# A nanobody against a Fulvivirga response regulator

The surface considered here belongs to a response regulator from Fulvivirga. It spans the exposed side of a helix, the adjoining strand and nearby loops, and mixes hydrophobic, polar and charged side chains. All structures and binding effects described are model predictions, and experiments might show something different.

The target sequence is: MKDTPLILLVEDDDIDAFIVHTMLLKFCGNCNIIRLKNGAEATDYFKNNTNQRPSIVLLDLIMPRMDGKEFLSEMQKDGELSKLPIVILSSSSSFCDMQECEDKGVLKYFVKPLTPDISKEIIHLASVA

The starting nanobody is: QVQLQESGGGLVQAGGSLRLSCAASGSVSSIDFAGWYRQAPGKLRELVAAIGEGGGTYYADSVKGRFTISRDNAKNTVYLQMNSLKAEDTAVYYCNAQVKVGGYHYNYWGQGTQVTVSS

Backbone model:
């Protein structure tokens, strides 16, 4: 039996969020996907939902109001949040960004655009976490 | 506690129009974003139209120019105006929305409403 995974999407662009949400739902029609616009909303989510941890956090590194790298660093400082499986979905293909995220222990780094193959892999990662 | 209640479906002749509504009931303070999906027998559920908190919209190619999504924030309701309906639009239509309740974000599906377009 498969539990309904909870995917926490941190993405400040409504259009990108719609694309990600829709693509993931094509391959997991009953997945719980909660979109948060920025790090502040994500921080509030974690403060207020200590009993319901996401299966993964899907994070866009490139956000106009908040650097996704800053958010990732803040998560690393918290003992409980540092344990959350983080998956990056970013427009950056920079080796430096990929290496920095790898050094911080992210589970996987994907480069936009979101394809069916990437979507299936994200759903798989959420299912086994 | 929170329910998304769809209405406005039914039987209509090809070329006709229907207006679907999706109202968020319960202690909902706002709708973050919402979309209409549809599923025909034997097919995967597909996104038809979506609207974001800032008013940005998305439409599937098969409905562009014929369907319009809109929202009424005071009523916590999302609408899908469907014009120039075709037999291929026949499906169960589902509303999906992320809503805010007491400072928390939740995602819900409606139960679905049948749209049948007769030739």
């Amino acid at each position: 039996m498969k539990d309904t995974p909870l995917i926490l999407l941190v993405e400040d662009d409504d259009i990108d969020a719609f694309i990600v949400h829709t693509m993931l739902l094509k391959f997991c029609g009953n997945c719980n996907i909660i979109r948060l616009k920025n790090g502040a909303e994500a921080t509030d989510y974690f403060k207020n939902n200590t009993n319901q941890r996401p299966s993964i956090v899907l994070l866009d590194l490139i956000m106009p109001r908040m650097d996704g790298k800053e958010f990732l660093s803040e998560m690393q400082k918290d003992g409980e949040l540092s344990k959350l499986p983080i998956v990056i979905l970013s427009s950056s293909s920079s080796f430096c960004d990929m290496q920095e995220c790898e050094d911080k222990g992210v589970l996987k780094y994907f480069v936009k655009p979101l394809t069916p193959d990437i979507s299936k892999e994200i759903i798989h990662l959420a299912s086994v976490a | 506690q929170v329910q998304l209640q769809e209405s406005g479906g039914g039987l209509v002749q090809a070329g006709g129009s229907l207006r679907l509504s999706c109202a968020a009931s319960g202690s909902v303070s706002s709708i973050d974003f919402a979309g209409w999906y549809r599923q025909a027998p034997g097919k995967l559920r597909e996104l038809v139209a979506a609207i974001g908190e800032g008013g940005g919209t998305y439409y599937a190619d098969s409905v562009k120019g014929r369907f319009t999504i809109s929202r009424d924030n005071a009523k916590n309701t999302v609408y899908l105006q469907m014009n120039s309906l075709k037999a291929e639009d026949t499906a169960v239509y589902y509303c999906n929305a992320q809503v805010k309740v007491g400072g928390y974000h939740y995602n819900y599906w409606g139960q679905g409403t049948q749209v049948t377009v007769s030739s």

Numbering is sequential along each chain and follows no antibody scheme. Each variant is made from, and compared with, the best design so far, called the baseline. The first baseline is the starting nanobody, which cannot be placed on the target with confidence.

1. The binder's CDR3 loop takes a swap of N to D at position 107, and predicted affinity falls. A neutral amide becomes a negative charge of similar shape, but neither design has a reliable placement, so contacts cannot explain the loss.

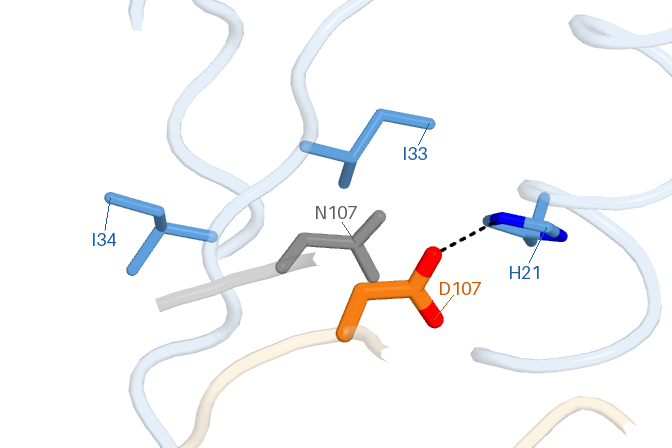
The N to D swap at binder position 107 is shown near target H21, I33 and I34, with the old side chain gray, the new one orange and target residues blue. Throughout, dashed lines are the polar contacts of just the one model drawn; the text follows the consensus of the predictions, so the two can differ.

2. This variant combines G to A at position 52 and Y to E at position 58, both in CDR2, with K to R at position 100 in CDR3. Predicted affinity falls. The binding mode remains uncertain, and no single swap can be blamed.

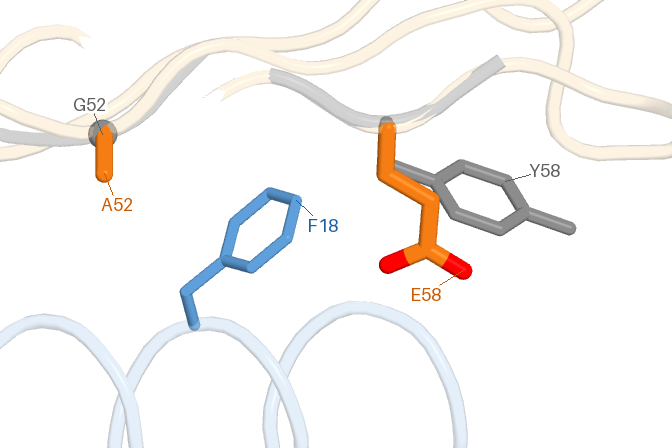
Binder swaps Y to E at 58 and G to A at 52 appear with target F18, the old binder laid onto the new pose.

3. With E to N at position 53 in CDR2, and Q to M at position 98 and H to D at position 105 in CDR3, predicted affinity falls. One acid is removed, another is added and an amide turns hydrophobic, without a dependable interface emerging.

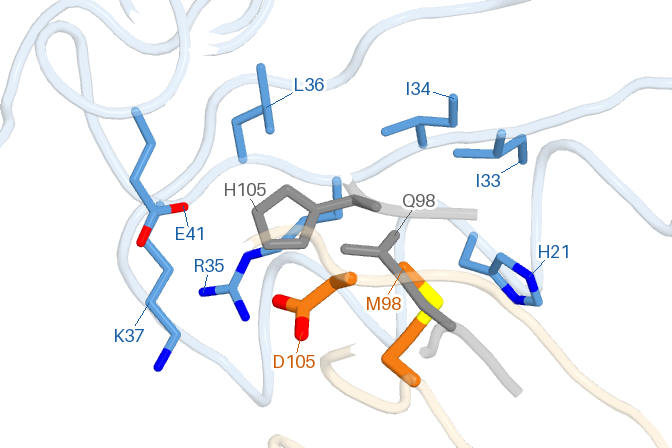
Binder swaps Q to M at 98 and H to D at 105 are shown with target H21, I33 to K37 and E41.

4. The swaps are I to F at position 51, G to F at position 52 and H to R at position 105, and predicted affinity falls. CDR2 gains aromatic bulk and CDR3 a positive charge, but the placement is too doubtful to say which matters.

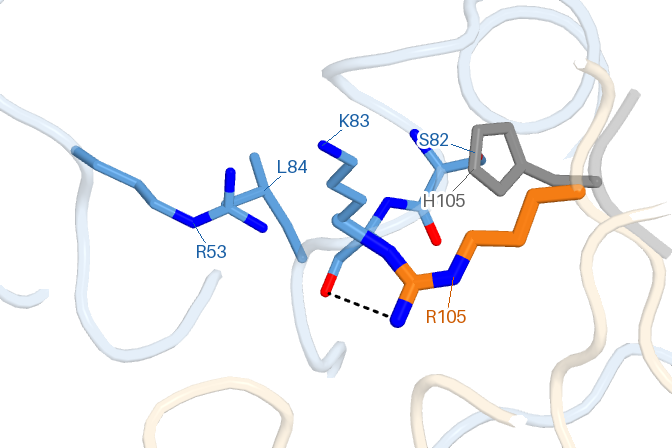
The H to R swap at binder position 105 is shown with target R53, S82, K83 and L84, the old binder laid onto the new pose.

5. For F to L at position 33 in CDR1, G to L at position 54 in CDR2 and Q to R at position 98, predicted affinity falls. No trustworthy contacts are available to explain this, and the starting nanobody stays the baseline.

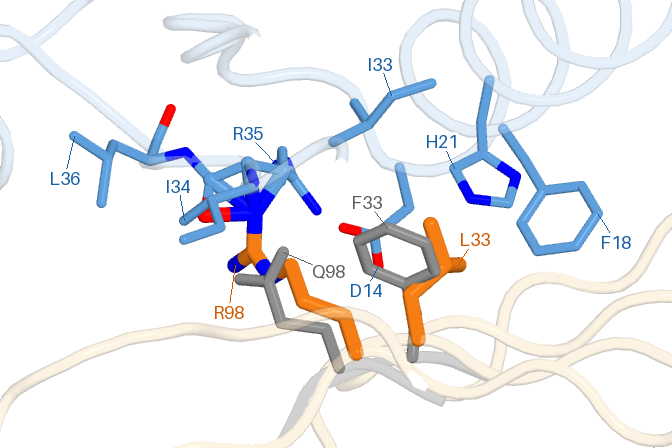
Binder swaps Q to R at 98 and F to L at 33 appear with target D14, F18, H21 and I33 to L36.

6. Pairing I to L at position 51 with Y to S at position 104 in CDR3, predicted affinity rises. The binder now adopts a credible pose, in which its L51 grazes target F18 and its S104 forms a hydrogen bond to the backbone of target N48. A small hydroxyl side chain may approach that loop more easily than a tyrosine ring, although neither swap is tested alone. Both enter the baseline.

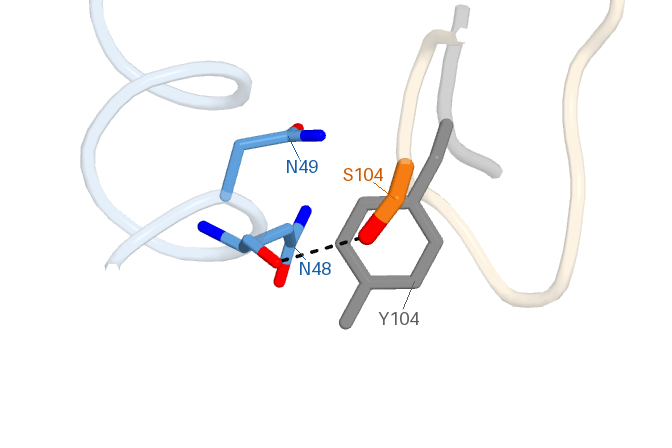
The Y to S swap at binder position 104 is shown beside target N48 and N49.

7. This variant carries G to L at position 56 in CDR2, Y to E at position 58 and H to D at position 105. Predicted affinity rises sharply. Binder G56 only brushed target D14 and F18, whereas L56 lies against I15 and F18, a hydrophobic patch suited to leucine. Binder E58 keeps the tyrosine's contact with target F18, reaches T22 and forms a salt bridge with K26. Binder D105 rests on target I34 and L36, where the histidine had met L36 and Y45 and made backbone hydrogen bonds to N49 and Q52.

The whole pose also shifts. Binder F33 gains target T22 and L25, binder Y37 loses its hydrogen bond to target H21, and binder E53 leaves target E41 for another like charge, D14. The gain cannot be assigned to one swap, and all three are carried forward. The swaps at 58 and 105 appeared in variants 2 and 3, which suggests that their value depends on the surrounding sequence.

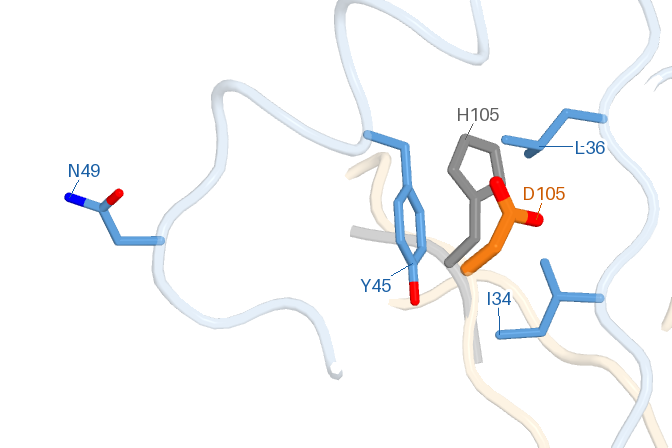
The H to D swap at binder position 105 is shown with target I34, L36, Y45 and N49.

8. With G to P at position 52 and N to L at position 107, predicted affinity falls steeply. In the baseline, binder G52 lightly touches target F18, while binder N107 lies against target N32 and hydrogen-bonds to the backbone of I33. The variant has no reliable pose. Leucine's side chain cannot make that bond and proline may distort CDR2, so either swap could be responsible.

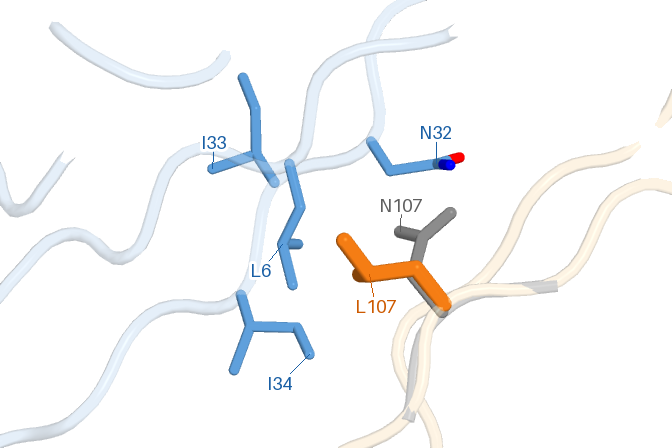
The N to L swap at binder position 107 is shown with target L6, N32, I33 and I34, the variant laid onto the baseline's pose.

9. After G to D at position 103 in CDR3, predicted affinity holds steady. Neither residue makes a lasting contact with the target, which probably explains the tolerance. Elsewhere, binder R45 and L47 reach target G29 and K26, and binder E58 loses target T22. The swap is not kept.

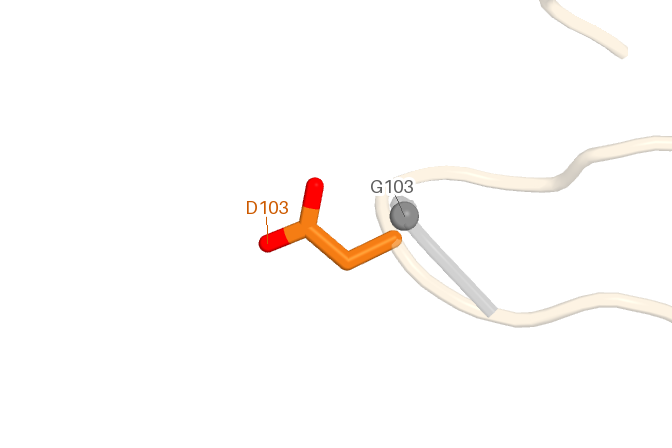
The G to D swap at binder position 103 is shown, with no target residue close enough to draw.

10. The swap K to R at position 100 leaves predicted affinity essentially unchanged. The positive charge is preserved and neither side chain consistently engages the target, so the baseline retains lysine.

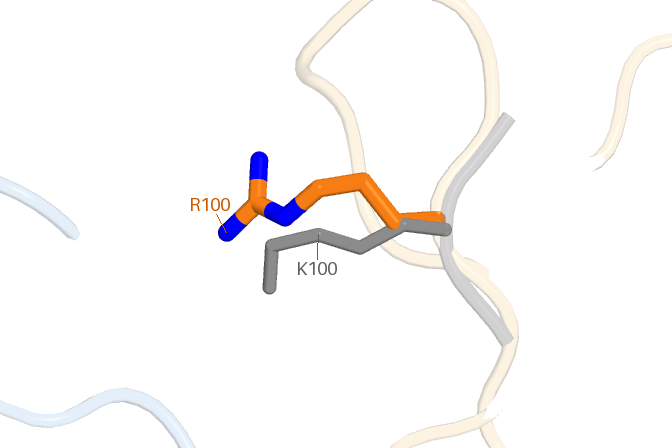
The K to R swap at binder position 100 appears with no target residue near enough to include.

11. When E to D at position 53 accompanies Q to W at position 98, predicted affinity falls heavily. Binder E53 had formed salt bridges with target R35 and K37, despite lying near D14. Binder Q98 had rested on target I34 and hydrogen-bonded to the backbone of R35. The variant can no longer be placed reliably. The shorter acid may miss its partners, or tryptophan may crowd the strand, and this pairing cannot separate the two.

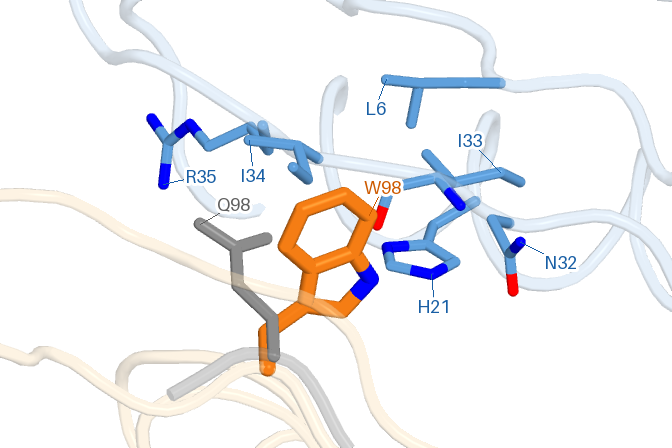
The Q to W swap at binder position 98 is shown with target L6, H21 and N32 to R35, the variant laid onto the baseline's pose.

12. With L to Y at position 51, predicted affinity stays about level. Like leucine, tyrosine only skims target F18, so the larger ring appears to add no useful packing. The baseline stands.

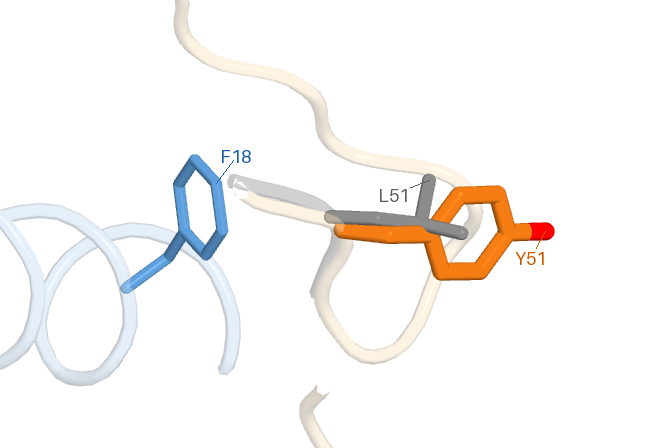
The L to Y swap at binder position 51 is shown with target F18.

13. For L to E at position 51, predicted affinity is about the same. The marginal contact with target F18 persists. Since an acid serves as well as an aliphatic or aromatic residue, this side chain probably contributes little to the interface. Leucine stays.

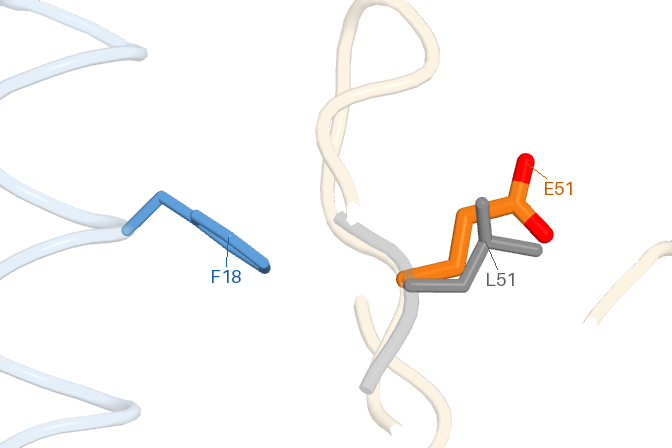
The L to E swap at binder position 51 is shown with target F18.

14. Combining F to S at position 33 with L to I at position 56 leaves predicted affinity little changed. Binder F33 had covered target F18, H21, T22 and L25, and serine makes no stable contact. Binder I56 keeps target I15 and F18 and adds D14. Binder E58 loses target T22 and its salt bridge to K26, while binder D105, N107 and W109 gain contacts with target Q52, I33 and C31, respectively. These gains may offset the losses, so even a well-packed ring need not be indispensable. Neither swap is retained.

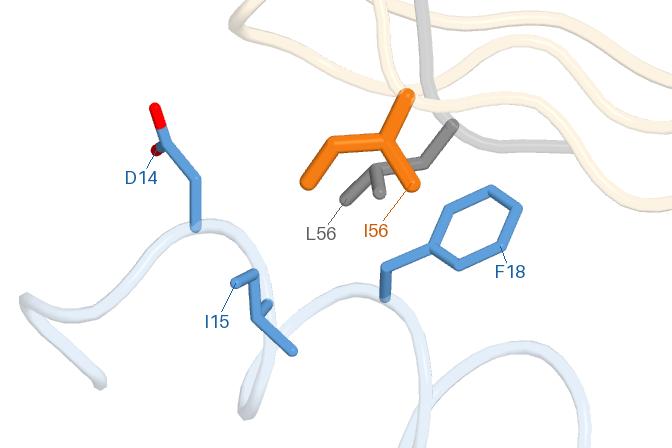
The L to I swap at binder position 56 is shown with target D14, I15 and F18.

15. On swapping G to L at position 52, predicted affinity falls. Leucine presses against target D14 and F18, where glycine merely grazed F18. Binder F33, however, loses target T22 and L25, even as binder R45, N107 and W109 pick up contacts elsewhere. The bulky side chain may be levering the binder away from its fit along the helix. Glycine stays in the baseline.

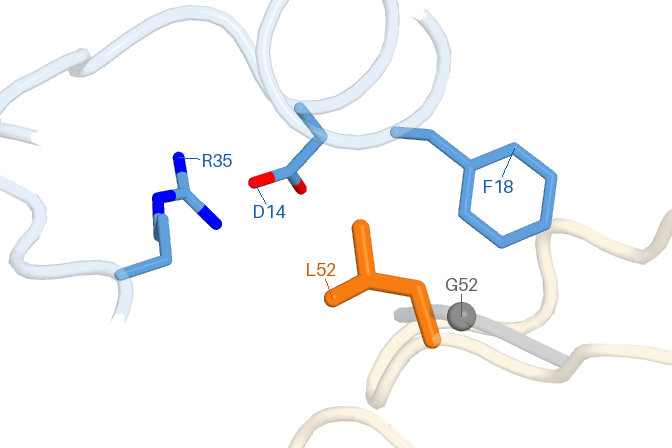
The G to L swap at binder position 52 is shown with target D14, F18 and R35.

16. This variant has S to Y at position 104 and N to D at position 107, and predicted affinity falls markedly. Binder Y104 still hydrogen-bonds to target N48 and adds contact with Y45. Binder D107 keeps the contacts with target N32 and I33 and adds a hydrogen bond to H21. These local gains do not explain the result. The pose shifts, though, separating binder F33 from target L25 and binder E58 from target T22 and K26, which may be the cost. Neither swap can be singled out, and both are dropped.

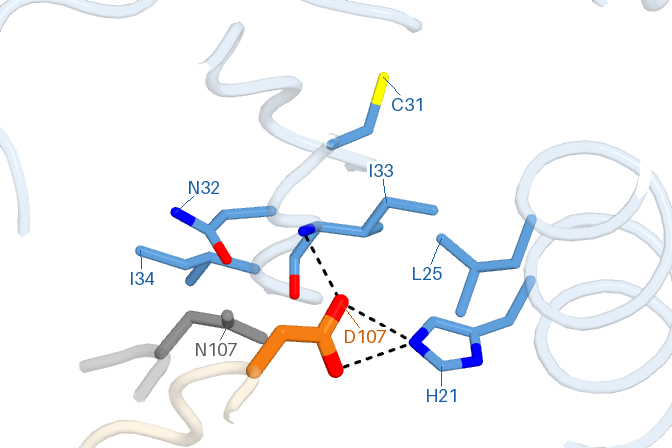
The N to D swap at binder position 107 is shown with target H21, L25 and C31 to I34.

17. With L to I at position 51, T to W at position 57 in CDR2 and Y to S at position 106 in CDR3, predicted affinity hardly moves. Binder positions 51 and 57 only brush target F18, before and after. Binder position 106 stays in slight contact with target I34, exchanging T50 and N51 for Q52, and binder E58 loses target T22. All three sites seem peripheral, and the baseline is unchanged.

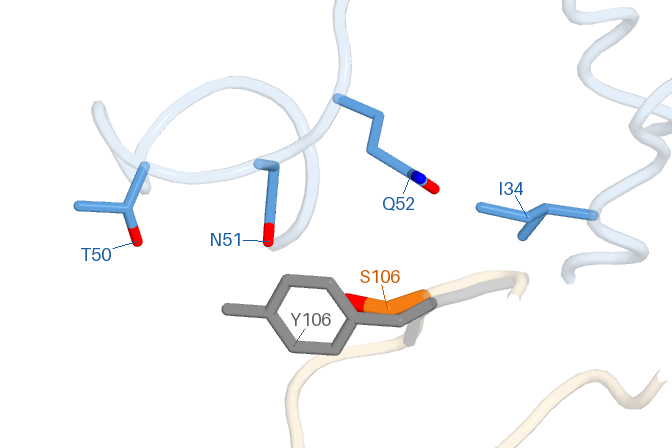
The Y to S swap at binder position 106 is shown with target I34, T50, N51 and Q52.

18. With G to A at position 52, predicted affinity rises. Glycine's glancing contact with target F18 becomes close packing by alanine's methyl group. The likely reason is a small gap that a methyl fills and a leucine overfills. The same swap was part of variant 2, but there it came with other swaps in a binder lacking a settled pose. Here it is isolated, and it joins the baseline.

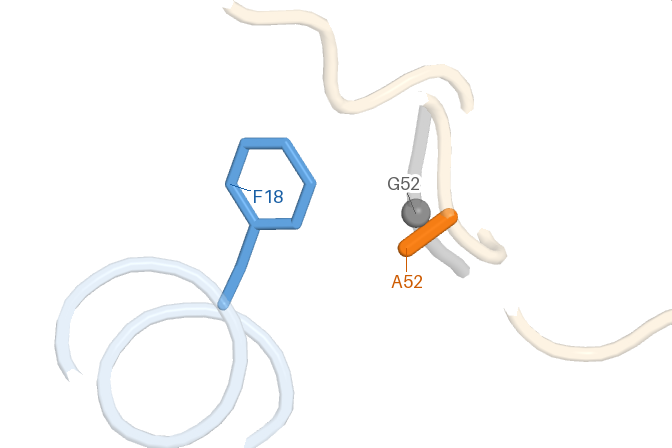
The G to A swap at binder position 52 is shown with target F18.

Variant 18 is the best design overall. It differs from the starting nanobody by L51, A52, L56, E58, S104 and D105. Its predicted affinity is far higher, although the modelled interface is only moderately confident.

Its sequence is: QVQLQESGGGLVQAGGSLRLSCAASGSVSSIDFAGWYRQAPGKLRELVAALAEGGLTEYADSVKGRFTISRDNAKNTVYLQMNSLKAEDTAVYYCNAQVKVGGSDYNYWGQGTQVTVSS

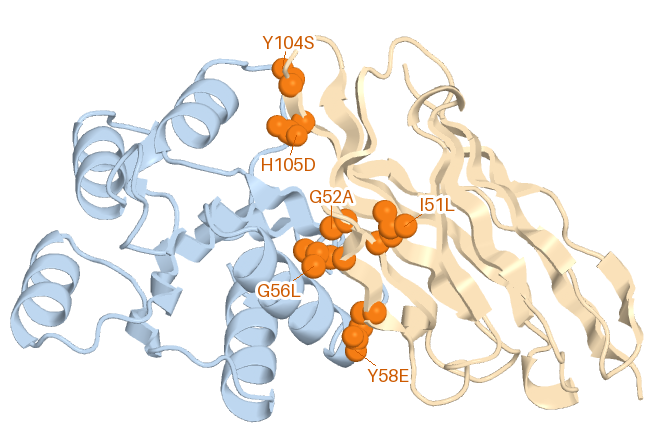
The final complex is shown with the target pale blue, the binder pale orange and the side chains that differ from the start as orange spheres.

On the target's helix, the predictions favor close packing around F18, supplied by binder F33, A50, A52, L56 and E58. Position 52 does best with a side chain as small as alanine, and position 56 suits a branched aliphatic residue that also reaches target I15. Binder F33 extends the cover to target H21, T22 and L25, although its loss is tolerated alongside isoleucine at 56. Binder E58 lies against target F18 and T22, but its salt bridge to K26 is absent from the final model and appears dispensable.

Along the strand and loops, the predictions favor polar side chains of modest size. The amides of binder Q98 and N107 suit the exposed backbone of target R35 and I33, binder S104 hydrogen-bonds to target N48, and binder D105 rests on target I34 and L36. Framework residues Y37, R45 and W109 complete the interface around target G29. Positions 51, 57, 100, 103 and 106 of the binder tolerate the swaps tried on a well-placed baseline, with no predicted gain.

The predictions argue against bulk at binder position 52 and an acid at 107. They also discourage proline at 52, shortening E53, replacing Q98, leucine at 107 and restoring tyrosine at 104, though each of these is tested only alongside other swaps. Added local contacts are no advantage in these models when the binder loses its fit along the helix.